The binder covered a largely nonpolar surface, made of a proline-containing loop and the side of a nearby helix, on an integrating conjugative element protein from a Chromatiales bacterium. All structures and binding outcomes here were computed, not measured.

Target sequence: MLWLWCVPLLAGGAYQGFSAPQITFPVETPGMQAAIGVIDRELAHPPLRSIAILGADDISVQWLKINRGYLKSLGAIGIVVNVESFEQLEILRSYSSIPLIALSGAWAIEHYGVVYPVLIDARAGRLRQ

Starting sequence of the 94-residue minibinder: MLSEEERRRREEEELRKEVEEFRKEVLKLGKEYLKELKEKYKSAKGGERSMTKYKMEVIEFAIENLEEYGDEPDEGFKEYLEQLKKQIEEAKSQ

Here is the predicted structure of the unmutated complex.
Amino acid sequence: MLWLWCVPLLAGGAYQGFSAPQITFPVETPGMQAAIGVIDRELAHPPLRSIAILGADDISVQWLKINRGYLKSLGAIGIVVNVESFEQLEILRSYSSIPLIALSGAWAIEHYGVVYPVLIDARAGRLRQ
Amino acid sequence: MLSEEERRRREEEELRKEVEEFRKEVLKLGKEYLKELKEKYKSAKGGERSMTKYKMEVIEFAIENLEEYGDEPDEGFKEYLEQLKKQIEEAKSQ
């Protein structure tokens, strides 16, 4: 069932800046990159649904494994913003407790920054790694 | 002579109508592509089958969103429709 993807688009009426889902590969987001960092701040306007932003890199894979239980408990949706092929995405999906879709991350840069993995935690009202 | 408020109202109605017609166009393209994917899925095997299933899921999601999205026109939704149309056309040309 794909209804879980409807929540971000239905929540606001006006678009939240999401790009259209991508059917072809690669999916690329110039300017966003994987990094380990201290990211933990309040969100002025938390979304209605928790969103994980990640790539297909080793940092993102380890982050998914570490946060498996929490991400599932939130009912989060994962957005993979840099991935070269469907094969790469399938490998990443095998480590995930939450749905992952490939989508350019241009929508996230202004409000959430350029570093992934990060969690837009709607329950806590925080952006964190 | 129309007031500024009446002019804005008419312009918003014209944008709404334009976006609604475009939404219907993109819906038609998406449904046609989903039909093609369903046919491919019947005989697809291995990695091709998994990829076709993913594409079906993405397109089904897009169709459901377009059918459920209200009639609130804005430039952001128009851009979303343009992006989706290009994705479908690019995918079909493979």

The binder faced the target mainly with its second and third helices. Each step mutated the incumbent, the best design so far, and was compared with it. Mutated residues always belong to the binder.

## Step 1: Positions 51, 59 and 87

Met51→Glu + Ile59→Leu + Gln87→Asp was predicted to boost binding and became the incumbent. On helix 3, Asp87 kept glutamine's hydrogen bond to the target's Ile23 backbone and added bonds to Thr24. On helix 2, Leu59 still touched target Ile23, and Glu51 still touched target Phe86, though near the like-charged target Glu87. The new hydrogen bonds may have helped, but the three mutations shared the credit.

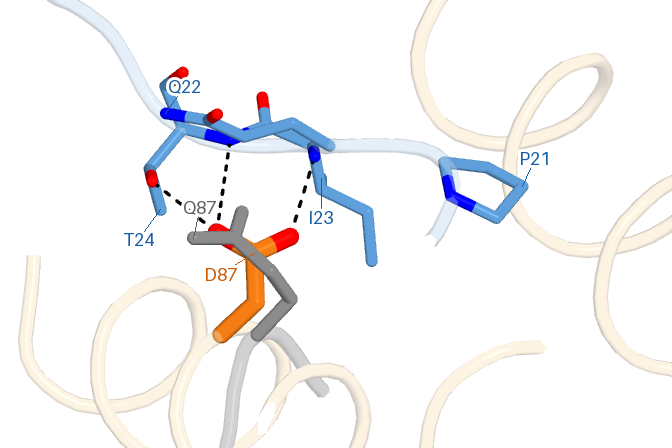
Gln87→Asp beside target Gln22, Ile23 and Thr24, with the old side chain gray, the new one orange and target residues blue. The close-ups each come from a single predicted structure, whose polar contacts are dashed; the discussion ignores those that don't recur across predictions.

## Step 2: Position 87

With Asp87→Val, predicted affinity fell, and the incumbent stayed. Valine touched target Ile23, but its hydrocarbon side chain could not replace aspartate's hydrogen bonds. Binder Phe61 and Ala62 also lost contact with target Pro21. In this pose, polar bonding to the loop seemed worth keeping.

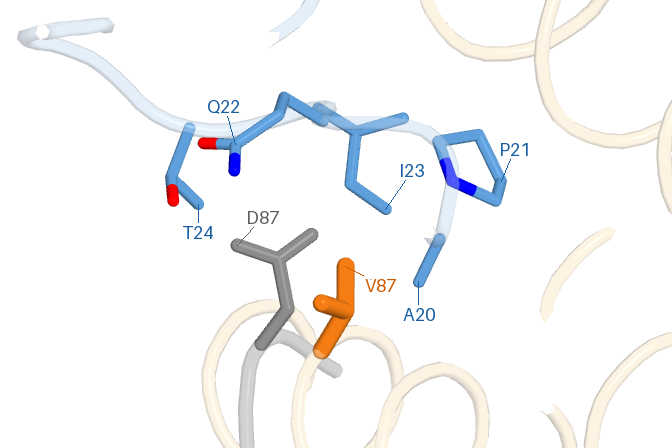
Asp87→Val beside target residues Ala20 to Thr24.

## Step 3: Positions 47, 72 and 80

Gly47→Met + Glu72→Thr + Tyr80→Ile left predicted binding about level and was not kept. The pose shifted, and Met47 lay against the target helix at Phe86, Glu87 and Glu90. Ile80 only grazed target Ala20, where tyrosine had covered four residues, so gain and loss may have cancelled. Loop position 72 made no lasting contact either way.

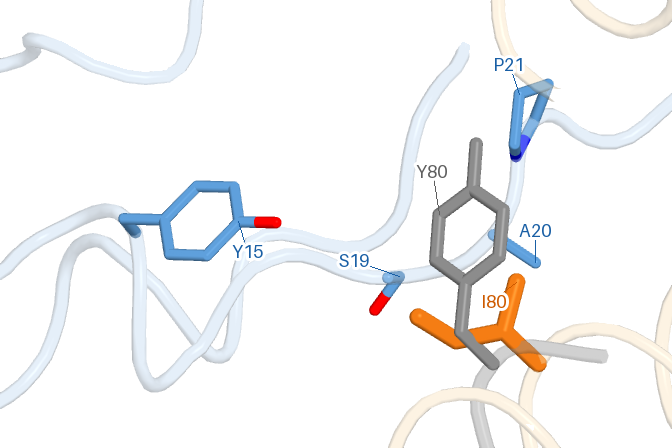
Tyr80→Ile with target Tyr15, Ser19, Ala20 and Pro21.

## Step 4: Positions 80 and 84

Tyr80→Asn + Leu84→Phe came out behind in the prediction and was dropped. Both new helix 3 residues reached target Phe18 in a shifted pose, with Asn80 hydrogen bonding to its backbone. However, the tyrosine's broad packing was gone, as was binder Asp87's bond to the target's Thr24 backbone. The new contacts apparently did not compensate.

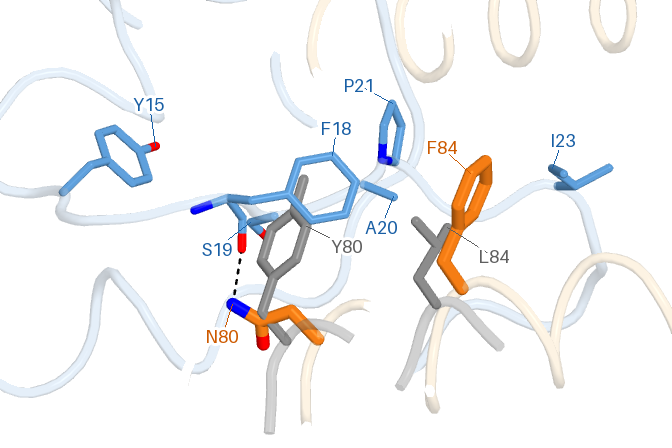
Tyr80→Asn + Leu84→Phe near target Phe18, Ala20 and Pro21.

## Step 5: Position 84

Leu84→Ile improved the modelled interface and was carried forward. Both isomers only brushed target Ala20 and Pro21, and binder Tyr80 lost its contact with target Ser19, so the contacts did not explain the gain.

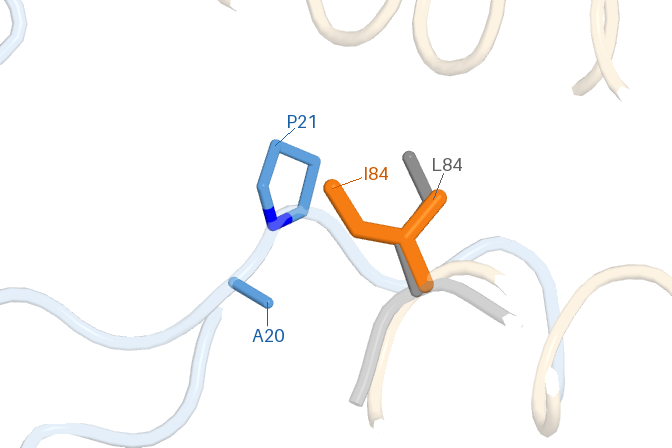
Leu84→Ile beside target Ala20 and Pro21.

## Step 6: Positions 51 and 80

Glu51→Gln + Tyr80→His was predicted to diminish binding sharply and was set aside. Gln51 stayed on target Phe86 and removed the pairing of like charges. Yet the binder took a different pose, with His80 on target Tyr15 instead of tyrosine's partners Leu9, Ala20 and Pro21. The smaller, more polar ring may have suited that patch poorly, though it was not tested alone.

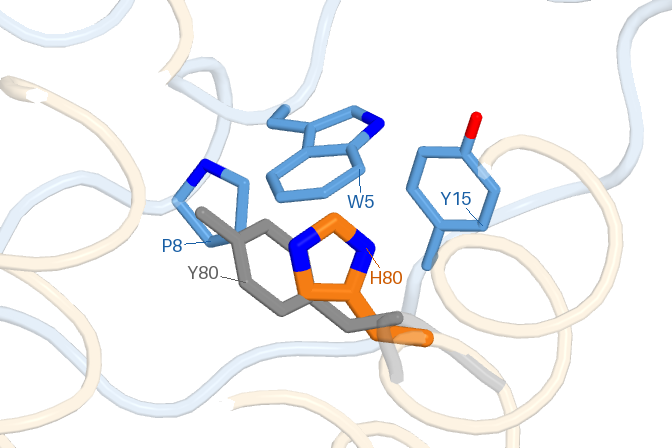
Tyr80→His near target Trp5, Pro8 and Tyr15, with the old binder laid onto the new pose.

## Step 7: Position 61

After Phe61→Lys, predicted affinity fell steeply, and the incumbent stood. The helix 2 phenylalanine had nestled against target Leu4, Trp5, Val7 and Pro21, whereas the variant could not be placed reliably. A charged, flexible chain was probably a poor substitute for a ring among such greasy neighbours.

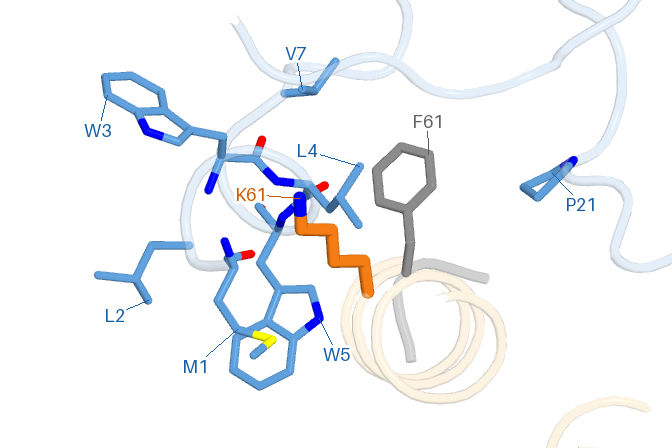
Phe61→Lys near target Leu4, Trp5, Val7 and Pro21, with the variant laid onto the earlier pose.

## Step 8: Position 84

Ile84→Asn came out far behind in the prediction and was discarded. Isoleucine's light touch on target Ala20 and Pro21 vanished, and the binder docked differently. So large an effect from so little contact suggested that a nonpolar residue here also supported the binder's own helix packing.

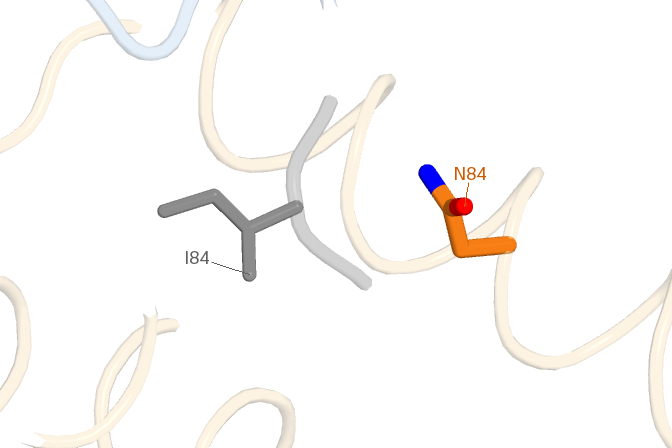
Ile84→Asn, with the old binder laid onto the new pose and no target residue close enough to draw.

## Step 9: Positions 57, 60 and 62

The modelled interface deteriorated greatly with Glu57→Gln + Glu60→Tyr + Ala62→Val, which was not kept. Position 57 exchanged contact with target Met1 for a faint one with Arg93, while position 60 stayed clear of the target. Val62 touched target Pro21 as alanine had, but binder Tyr80 lost that proline. Crowding by the larger valine was one possible cause.

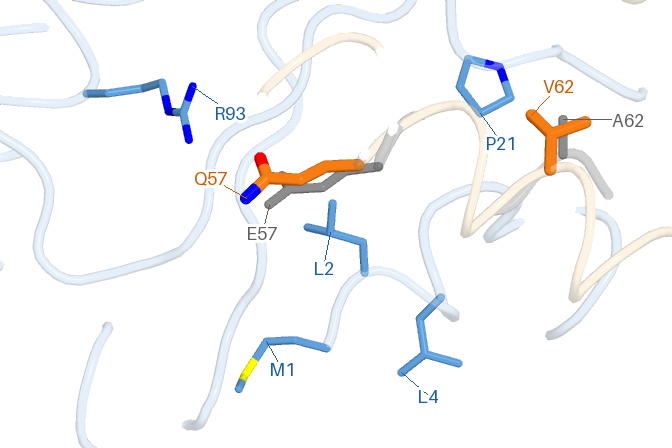
Glu57→Gln and Ala62→Val with target Met1, Pro21 and Arg93.

## Step 10: Positions 57, 59 and 77

Glu57→Asp + Leu59→Ala + Phe77→Met lowered predicted affinity substantially, leaving the incumbent in place. In a shifted pose, Asp57 formed a salt bridge with target Arg93, and Met77 kept phenylalanine's contact with target Tyr15. However, both the shortened residue 59 and binder Tyr33 came away from target Ile23. Lost nonpolar packing may have outweighed the new charge pair.

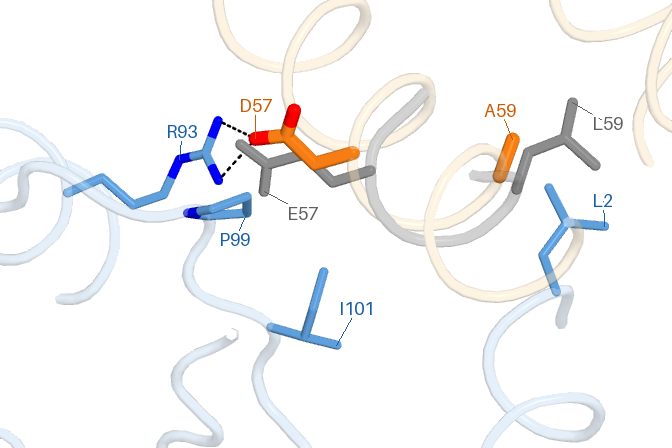
Glu57→Asp and Leu59→Ala with target Arg93, Pro99 and Ile101, the old binder laid onto the new pose.

## Step 11: Positions 62 and 64

Ala62→Arg + Glu64→Leu was predicted to diminish binding greatly and went no further. Arg62 hydrogen bonded to the target's Pro21 backbone, while position 64 remained out of contact. As in step 9, enlarging residue 62 coincided with binder Tyr80 leaving that proline, hinting at limited room.

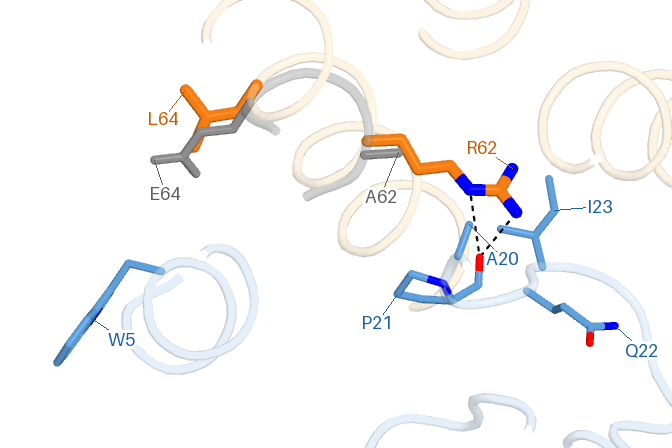
Ala62→Arg + Glu64→Leu with target Trp5 and Ala20 to Ile23.

## Step 12: Positions 51 and 87

Glu51→His + Asp87→Val came out ahead in the prediction and became the incumbent. His51 stayed on target Phe86 without a negative charge near target Glu87, while Val87 gave up the hydrogen bonds and touched only target Ile23. The pose shifted, and binder Tyr54 left target Phe25, gaining contact with Ile23 and a bond to the Gln22 backbone.

Valine alone had fallen behind in step 2, before Ile84 arrived. Its effect therefore seemed to depend on context, or to be outweighed by that of histidine.

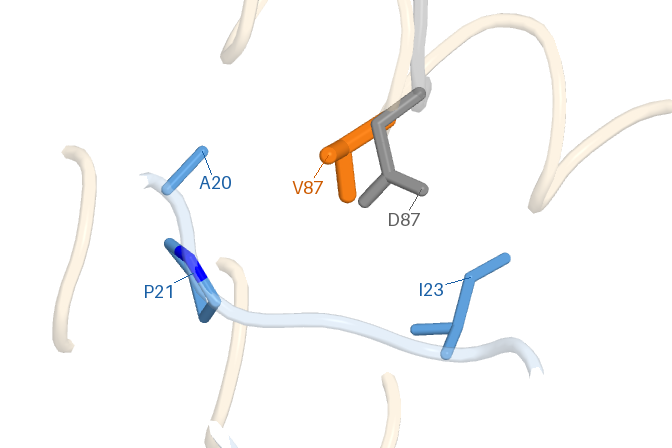
Asp87→Val near target Ala20, Pro21 and Ile23, with the old binder laid onto the new pose.

## Step 13: Position 68

Glu68→Tyr made little difference to predicted affinity and was not adopted. The ring reached target Leu10 and Ala11, where glutamate had held no contact, but binder Ser50 left target Phe86, and binder Tyr69 moved from target Tyr15 to Phe18. Extra packing at this edge brought no evident net benefit.

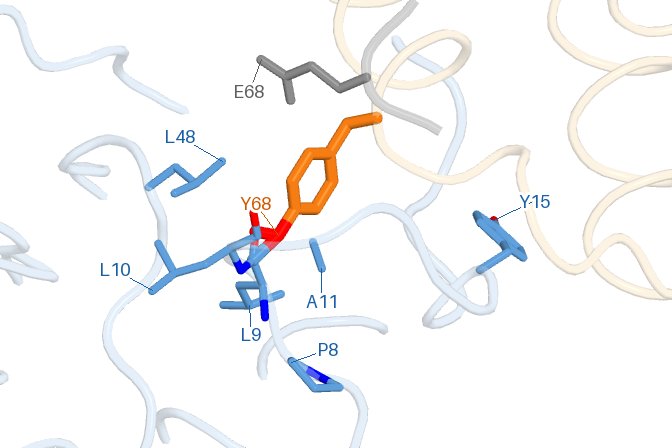
Glu68→Tyr near target Leu10, Ala11 and Tyr15.

## Step 14: Positions 51, 61 and 90

With His51→Ile + Phe61→Asn + Glu90→Gln, predicted affinity plunged, and the incumbent remained. No dependable pose emerged. His51 had touched target Phe86, and binder Glu90 had touched target Ile23, while Phe61 had by then settled among target Pro21, Ile77, Ile79 and Ile101. Given step 7, replacing that ring with a polar group was the likeliest cause.

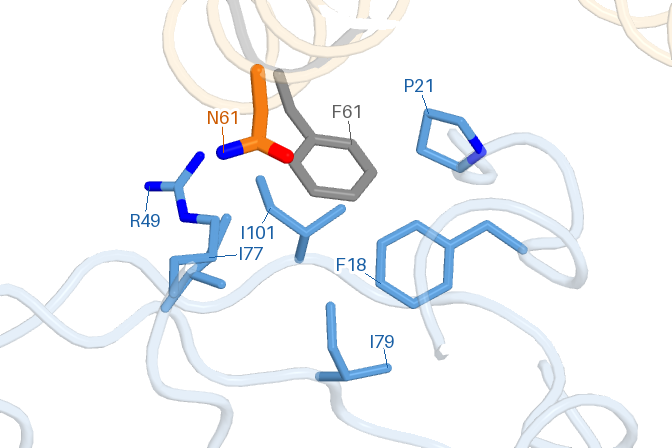
Phe61→Asn near target Pro21, Ile77, Ile79 and Ile101, with the variant laid onto the earlier pose.

## Step 15: Positions 51 and 77

His51→Met + Phe77→Tyr came out roughly even in the prediction and was not retained. Methionine lay on target Phe86 as histidine had, suggesting that either would serve. Position 77 stayed off the target, and binder Val87 lost its contact with target Ile23 at no apparent net cost.

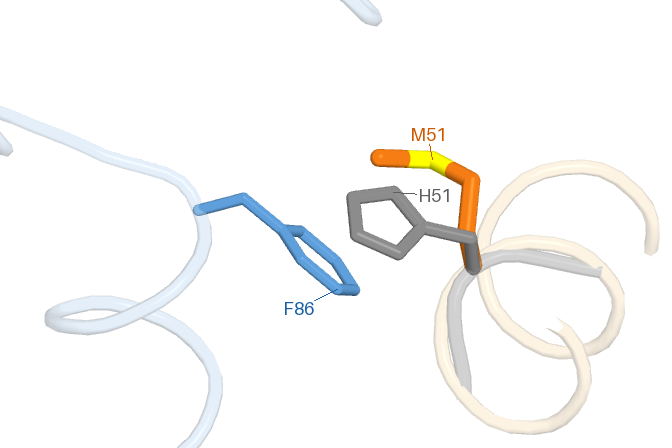
His51→Met beside target Phe86.

## Step 16: Positions 64, 72 and 90

The modelled interface held steady under Glu64→Met + Glu72→Arg + Glu90→Asp, so the incumbent did not change. Met64 replaced a salt bridge to target Arg49 with packing against Arg49 and Ile77, perhaps an even trade. Arg72 just reached target Trp3, and the shorter Asp90 loosened its contact with target Ile23.

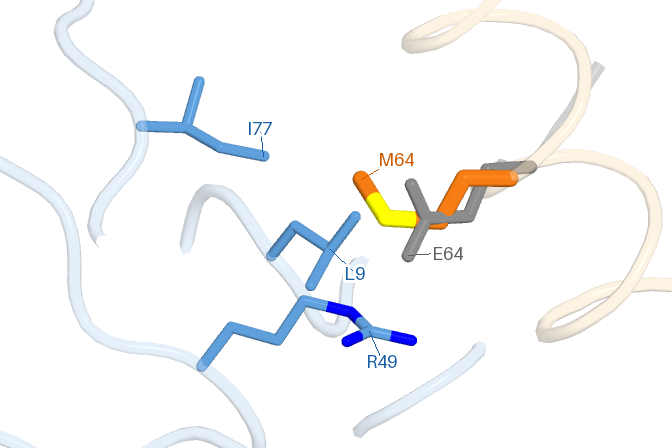
Glu64→Met with target Leu9, Arg49 and Ile77.

## Step 17: Positions 57, 65 and 69

Glu57→Asn + Asn65→Tyr + Tyr69→Met finished far behind in the prediction and was rejected. Glu57 had paired with target Arg93, Tyr69 had rested on target Tyr15, and Asn65 had made no stable contact. Neutral asparagine could not form that salt bridge, but with the variant's placement uncertain, the cause stayed unresolved.

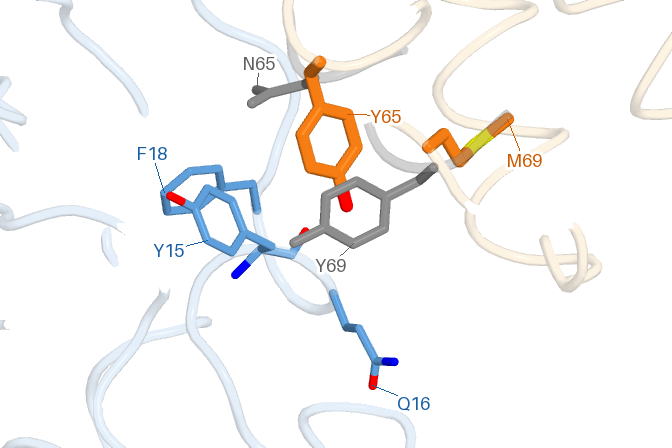
Tyr69→Met and Asn65→Tyr near target Tyr15, Gln16 and Phe18, with the variant laid onto the earlier pose.

## Step 18: Positions 57 and 87

Glu57→Ile + Val87→Ala was predicted to diminish binding severely and was not kept. It removed the charge facing target Arg93 and trimmed the side chain on target Ile23, and no trustworthy pose resulted. The parallel with step 17 pointed toward the salt bridge, although Glu57 was never mutated alone.

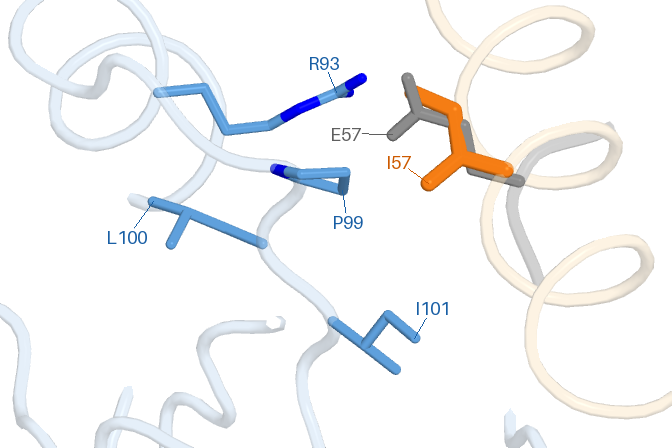
Glu57→Ile near target Arg93, Pro99, Leu100 and Ile101.

## The design and its target

The best design came from step 12 and differed from the start by Met51→His + Ile59→Leu + Leu84→Ile + Gln87→Val. It came out far ahead of the start in the prediction, with a confidently modelled interface.

Final sequence: MLSEEERRRREEEELRKEVEEFRKEVLKLGKEYLKELKEKYKSAKGGERSHTKYKMEVLEFAIENLEEYGDEPDEGFKEYLEQIKKVIEEAKSQ

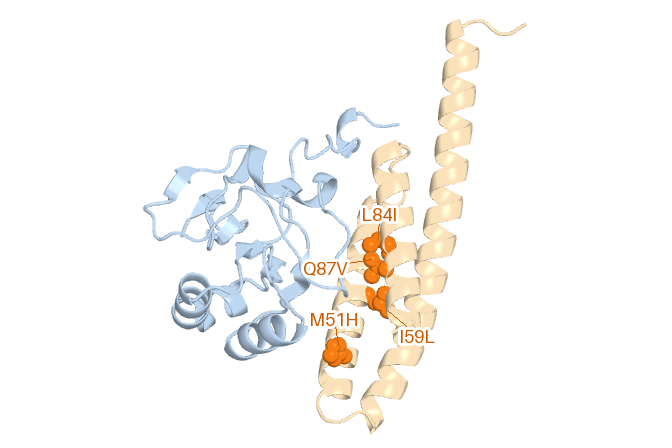
The final complex, with the target pale blue, the binder pale orange and side chains that differ from the start as orange spheres.

The predictions favored a nonpolar core around the target's Pro21 and Ile23. The clearest preferences were for aromatic Phe61 against target Pro21, Ile77, Ile79 and Ile101, and for aliphatic Ile84 beside target Ala20 and Pro21. Binder Tyr54 and Val58 also carried the interface but were never varied. That tyrosine touched target Phe86, Leu89 and Arg93 and hydrogen bonded to the Gln22 and Ala102 backbones.

Around this core, evidence from combined mutations favored a glutamate at binder position 57 facing target Arg93, an uncharged histidine or methionine at 51 on target Phe86, a small residue at 62 and a nonpolar one at 80. The choice between aspartate and valine at 87 seemed to depend on context, while 64, 68 and 72 appeared tolerant. Above all, the predictions argued against polar or charged side chains at 61 and 84, and more tentatively against bulk at 62 or loss of the charge at 57.